The target is a cytosolic protein from Bacillaceae.

Target sequence: MKTYYDVQKFFRRFGIITYIGNREAEIELSLIELQSLKQEGVISDEDYYQCLGVLSYEKEMAIEKRSGKQ

Starting nanobody, numbered sequentially along the chain: DVQLVESGGGVVQPGGSLRLSCVASGYIFGIRITGWYRQAPGKEREKVAHISVEDYTGYADSAKGRFTISRDESKNTVYLQMNSLRPEDTAAYYCRALDFGLRKGYWGQGTLVTVSS

Co-folded model of the target and the binder:
Amino acid sequence: MKTYYDVQKFFRRFGIITYIGNREAEIELSLIELQSLKQEGVISDEDYYQCLGVLSYEKEMAIEKRSGKQ
Amino acid sequence: DVQLVESGGGVVQPGGSLRLSCVASGYIFGIRITGWYRQAPGKEREKVAHISVEDYTGYADSAKGRFTISRDESKNTVYLQMNSLRPEDTAAYYCRALDFGLRKGYWGQGTLVTVSS
């Protein structure tokens, strides 16, 4: 699991759609959904940490873009 | 609201089989994941199996190879086929359904499974 698209594909396995039309809002919703899946015990720790790593990176990049650094 | 009604519990001998059913009613269109949990006397509730609306399944290690979760969308029913039952499978079995849009989880009342030698 390497990309934001990979995370979206992973969520589709559960019928979860995170598309909103705003990347920052989609990242936050994805983090919320990821925590729900972990709390319910429906995903492995490996999948959880891989998704979290991708989403955390995407969140950092979105924050940097908003702050004008890029 | 969503109501979940379990059935199919009972008393069986070791090595026996049971099929549990969970029928969902009410506003069920937001349900994405349905699963089975169990709680033996003096133990914490543990997940047994789950199934998604896309038929993706997962099992606890204790259930793999013996239990099969499935669903019949036309009947709004999720099944747990339990084969090769052991005394340690004795527990109350609960259905749980998850609506991610409403951020709600629902529980059934439970059905008792007793495996006695």
């Amino acid at each position: 699991m390497k990309t934001y698209y990979d995370v979206q594909k992973f969520f589709r396995r559960f019928g979860i759609i995170t598309y909103i039309g705003n990347r920052e809002a989609e990242i936050e919703l994805s983090l919320i959904e990821l925590q729900s899946l972990k709390q319910e015990g429906v995903i492995s720790d490996e999948d959880y940490y891989q998704c979290l790593g991708v989403l955390s990176y995407e969140k950092e990049m979105a924050i940097e873009k908003r702050s004008g650094k890029q | 609201d969503v109501q979940l009604v379990e059935s199919g519990g009972g008393v069986v001998q070791p090595g026996g089989s049971l099929r549990l059913s969970c029928v969902a009613s009410g506003y069920i269109f937001g349900i994405r994941i349905t699963g089975w949990y169990r709680q033996a006397p003096g133990k914490e509730r543990e997940k047994v199996a789950h199934i998604s609306v896309e038929d993706y399944t997962g099992y606890a290690d204790s259930a793999k190879g013996r239990f099969t979760i499935s669903r019949d969308e036309s009947k709004n029913t999720v099944y747990l086929q339990m084969n090769s039952l052991r005394p340690e499978d004795t527990a109350a079995y609960y259905c749980r359904a998850l609506d991610f849009g409403l951020r709600k989880g629902y529980w059934g009342q439970g059905t008792l499974v007793t495996v006695s030698s």

All structures and outcomes here are computed predictions, not measurements.

Q: Does Y56F reduce the binder's predicted affinity for the target?

A: No, predicted affinity stays about the same. In CDR2, either ring rests against target R13, which suggests the tyrosine hydroxyl adds little. The starting design remains the parent, the best design so far.

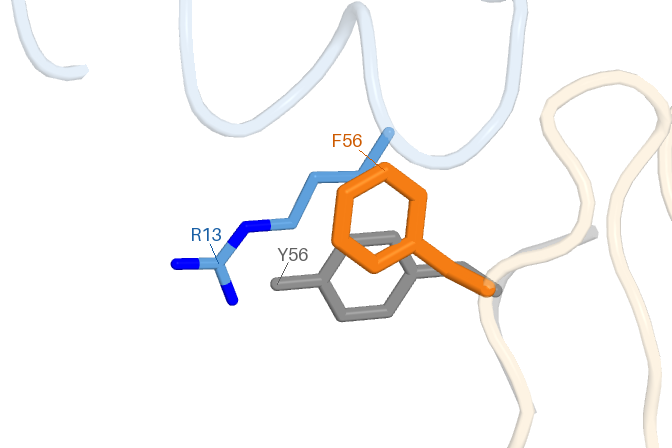
Y56F beside target R13, with the old side chain gray, the new one orange and target residues blue. The close-ups each come from a single predicted structure, whose polar contacts are dashed; some don't hold up in repeat predictions, and the text doesn't count them.

Q: Is predicted binding better after S52R, or not?

A: Not better: it is predicted to be far worse. The binder's S52, in CDR2, hydrogen-bonds to the backbone of target R13 and touches target F14. Arginine is probably too long for that spot. The mutant has no reliable pose and is dropped.

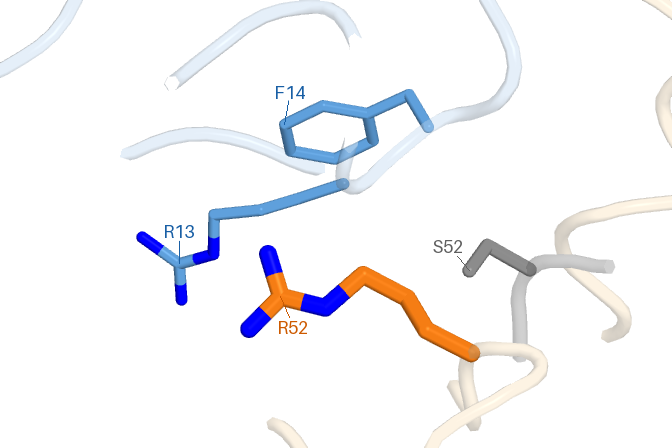
S52R with target R13 and F14.

Q: Do R32N, L98F and F100D together improve modelled binding?

A: No, they make modelled binding far worse, and the parent stays. Its R32, in CDR1, hydrogen-bonds to the backbone of target G15. In CDR3, L98 lies against target E40, and F100 covers target I16, E33, S36 and L37. With the mutant's placement uncertain, no single substitution can be blamed.

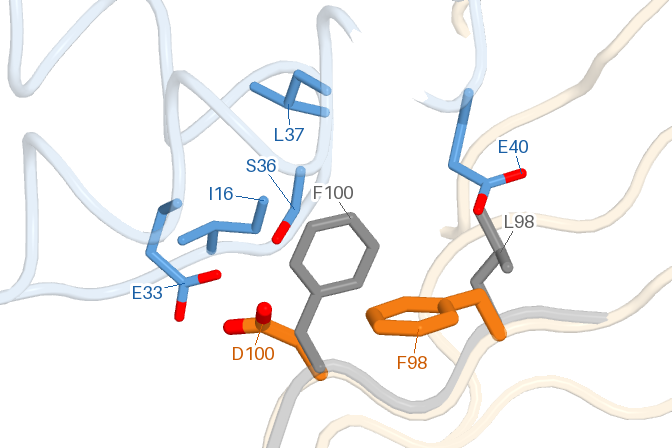
F100D and L98F, overlaid on the parent's pose, with target I16, E33, S36, L37 and E40.

Q: Do H50K and E54S strengthen or weaken the predicted complex?

A: They greatly weaken it in the prediction, and neither is kept. In the parent's CDR2, H50 meets target V42 and E54 meets target R13. Lysine may suit the nonpolar valine poorly, and serine may fall short of the arginine, but these effects cannot be separated.

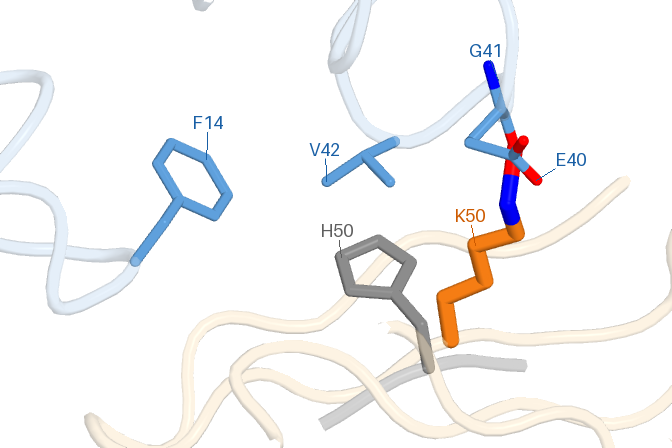
H50K with target F14, E40, G41 and V42.

Q: After R32N and Y56F, does predicted binding go down?

A: No, it is predicted to go up, and this mutant becomes the parent. Where R32 hydrogen-bonds to the backbone of target G15, the shorter N32 bonds to the backbones of both F14 and G15. F56 keeps the contact with target R13, while the binder's F100 loses touch with target E33. Since Y56F alone is neutral, R32N is the likely source of the gain.

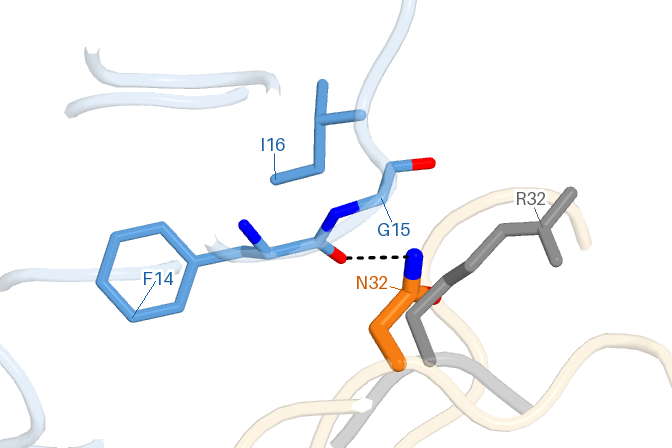
R32N with target F14, G15 and I16.

Q: Do N32Y, L98F and F100H make the binder less effective in the model?

A: Yes, much less effective in the model, so the parent stands. Tyrosine removes the amide that bonds to the target backbone, phenylalanine adds bulk by target E40, and histidine brings a more polar ring to target I16, S36 and L37. No dependable structure shows which matters.

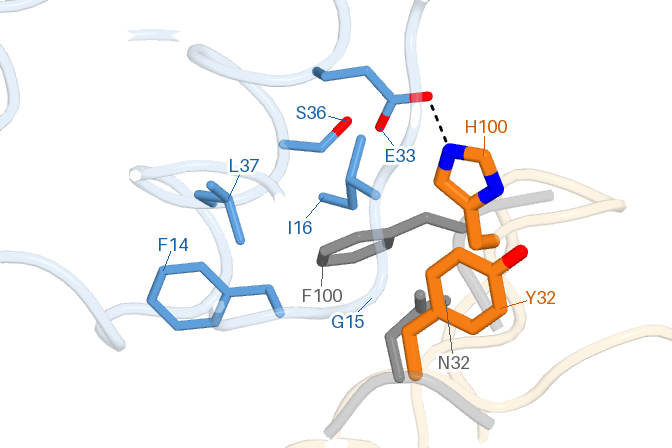
F100H and N32Y with target F14, G15, I16, E33, S36 and L37.

Q: Do S52G, L98I and R103P reduce predicted affinity?

A: Yes, predicted affinity falls sharply, and all are discarded. Glycine lacks serine's hydroxyl for bonding to target R13, and isoleucine changes the shape facing target E40. Proline cannot reproduce R103's salt bridge to target E33 or hydrogen bond to target S36, and may also bend CDR3. Any of these could contribute.

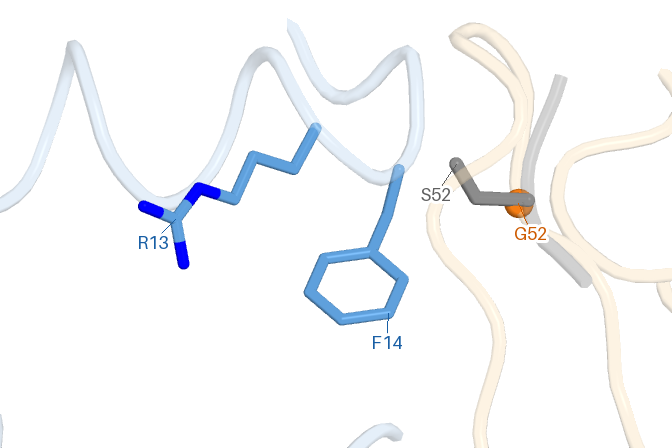
S52G with target R13 and F14.

Q: Is computed binding better after N32D, V53E and F56Y, or not?

A: No, computed binding is far worse, and the parent is unchanged. Its N32 bonds to the backbone of target F14 and G15, which its V53, in CDR2, only grazes. Two new acids near backbone carbonyls may be unfavorable, though neither is tested alone. F56Y reverses an exchange that is neutral in the starting design.

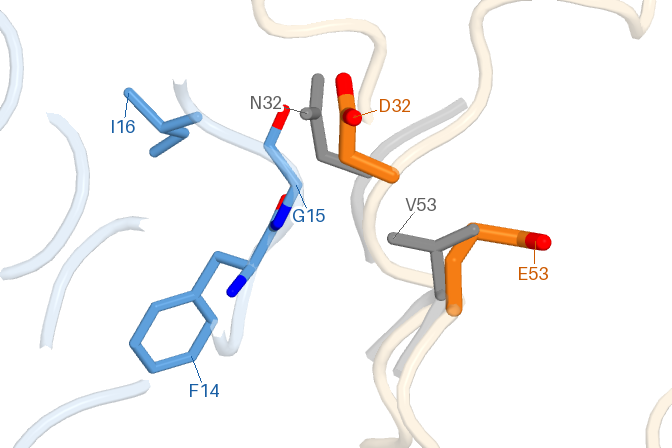
N32D and V53E, overlaid on the parent's pose, with target F14, G15 and I16.

Q: Does F56R improve predicted binding?

A: No, it makes predicted binding worse, so F56 stays. The new arginine still lies against target R13, but the neighboring positive charges probably repel. Elsewhere, the binder's R103 loses its hydrogen bond to target S36.

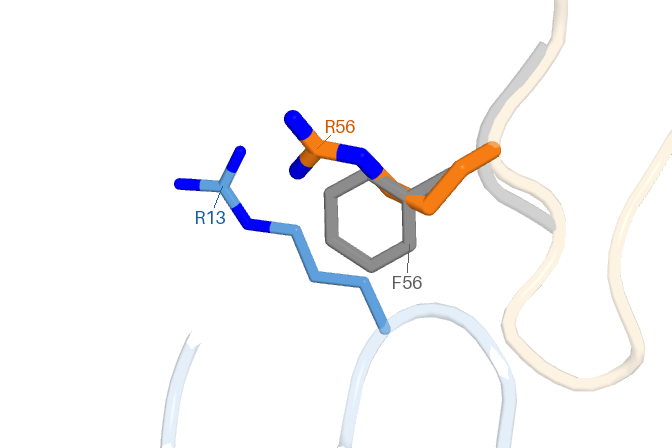
F56R with target R13.

Q: Does L98F strengthen or weaken the modelled complex?

A: It strengthens the modelled complex and joins the parent. Both side chains press against target E40, and the broader ring may cover it more fully. The earlier losses involving L98F therefore probably depend on the accompanying substitutions.

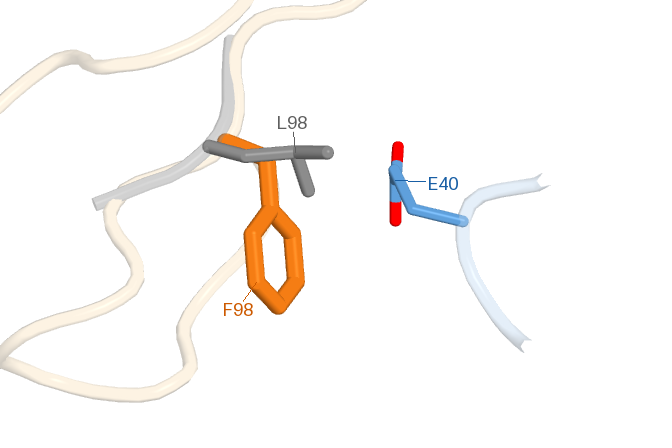
L98F with target E40.

Q: After N32L and F98I, does predicted binding go down?

A: Yes, predicted binding drops steeply, and both are left behind. Leucine is close to asparagine in size, but its side chain cannot hydrogen-bond to the backbone of target F14, N32's partner in this parent. Isoleucine removes the ring beside target E40. Either loss could matter.

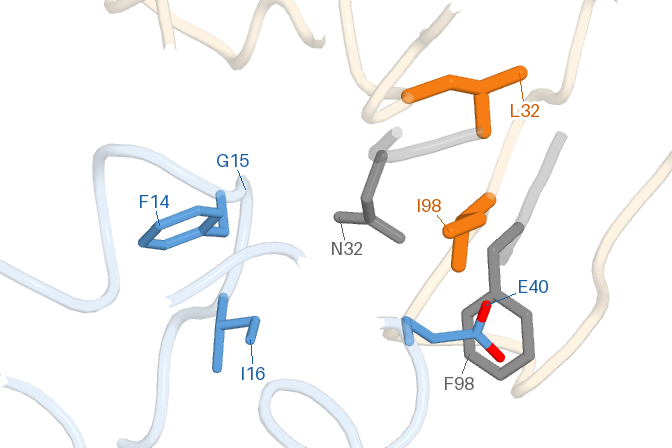
N32L and F98I with target F14, G15, I16 and E40.

Q: Do I28T, E54M and F100D make the binder less effective in the model?

A: No, it is predicted to be more effective, and all three pass into the parent. Position 28, in CDR1, has no lasting target contact before or after. M54 lies against target R13, as E54 does. D100 keeps F100's contact with target I16, loses target L37 and gains a hydrogen bond to target S36, despite approaching the like-charged target E33. These mixed changes do not reveal which substitution helps.

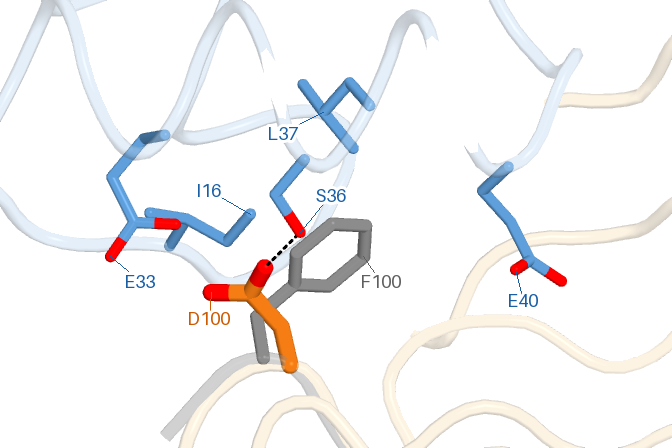
F100D with target I16, E33, S36, L37 and E40.

Q: Does S52A reduce predicted affinity?

A: Yes, predicted affinity is greatly reduced, and S52 is retained. Alanine removes only the hydroxyl, pointing to the hydrogen bond with the backbone of target R13 as important. That also fits the losses in the mutants carrying arginine or glycine here.

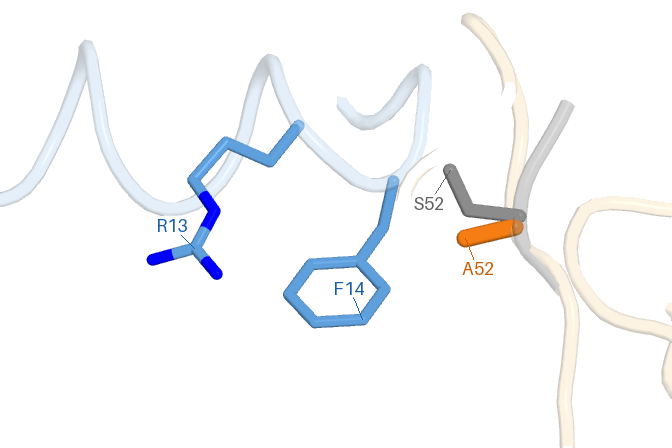
S52A, overlaid on the parent's pose, with target R13 and F14.

Q: Is modelled binding better after I33E, S52E and F98V, or not?

A: It is much worse in the model, and none is kept. I33E puts a charge where CDR1 meets the target's nonpolar F14 and V42. S52E replaces the serine bonded to target R13, and F98V shrinks the side chain facing target E40. Each is a plausible cost.

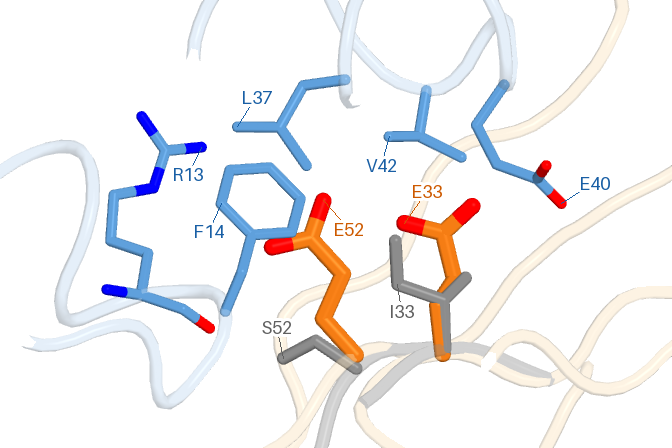
I33E and S52E, overlaid on the parent's pose, with target R13, F14, L37, E40 and V42.

Q: Does M54E improve predicted binding?

A: No, it makes predicted binding far worse, so M54 stays. This reversal shows that methionine matters in this parent, although glutamate looks like the natural partner for target R13. Methionine may fit the arginine's carbon chain better. Yet earlier parents hold their pose with E54, and the contacts do not explain so large a loss.

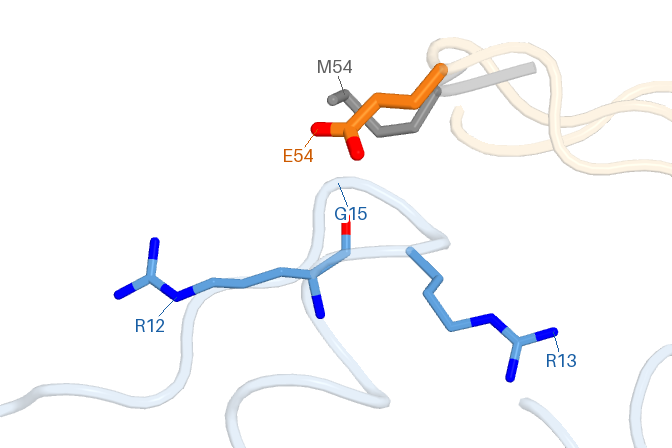
M54E, overlaid on the parent's pose, with target R12, R13 and G15.

Q: Do N32R, D55G and F98R strengthen or weaken the predicted complex?

A: They severely weaken the predicted complex and are dropped. N32R gives up the asparagine bonded to target F14, while D55, in CDR2, has no consistent target contact to lose. F98R trades a ring for a charge that could pair with target E40, but no trustworthy pose supports that pairing or singles out a cause.

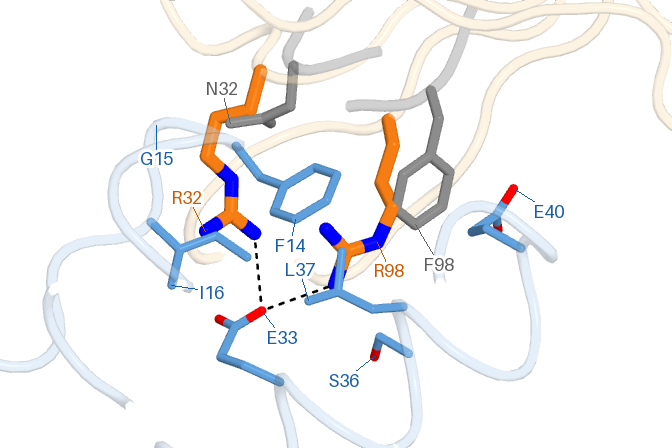
N32R and F98R with target F14, G15, I16, E33, S36, L37 and E40.

The best design overall carries I28T, R32N, E54M, Y56F, L98F and F100D. It is predicted to bind far better than the start, with a confidently modelled interface.

Final sequence: DVQLVESGGGVVQPGGSLRLSCVASGYTFGINITGWYRQAPGKEREKVAHISVMDFTGYADSAKGRFTISRDESKNTVYLQMNSLRPEDTAAYYCRAFDDGLRKGYWGQGTLVTVSS

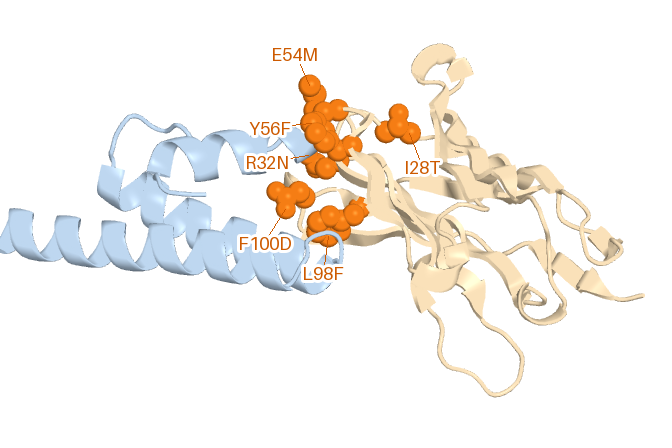
The final complex, with the target pale blue, the binder pale orange and side chains that differ from the start as orange spheres.

Q: What do the predictions favor in a binder to this target?

A: Along target R13 to G15, they favor short polar side chains that hydrogen-bond to the backbone: serine at binder position 52 and asparagine at 32. Against target R13 itself, they favor methionine at 54 and an aromatic ring at 56.

At target E40, they prefer phenylalanine to leucine at binder position 98, alongside a salt bridge from the binder's R96. Aspartate at 100 is accommodated, though its own benefit is unproven. The best design also retains I33 against target F14 and V42, H50 against target V42, framework K47 bonded to the backbone of target G41, and R103 paired with target E33, none of them tested alone.

The predictions argue against replacing the binder's S52, putting a positive charge at 56, or restoring glutamate at 54 in the final design. More tentatively, since these appear only in combinations, they disfavor acids at 32, 33 and 53, and isoleucine, valine or arginine at 98.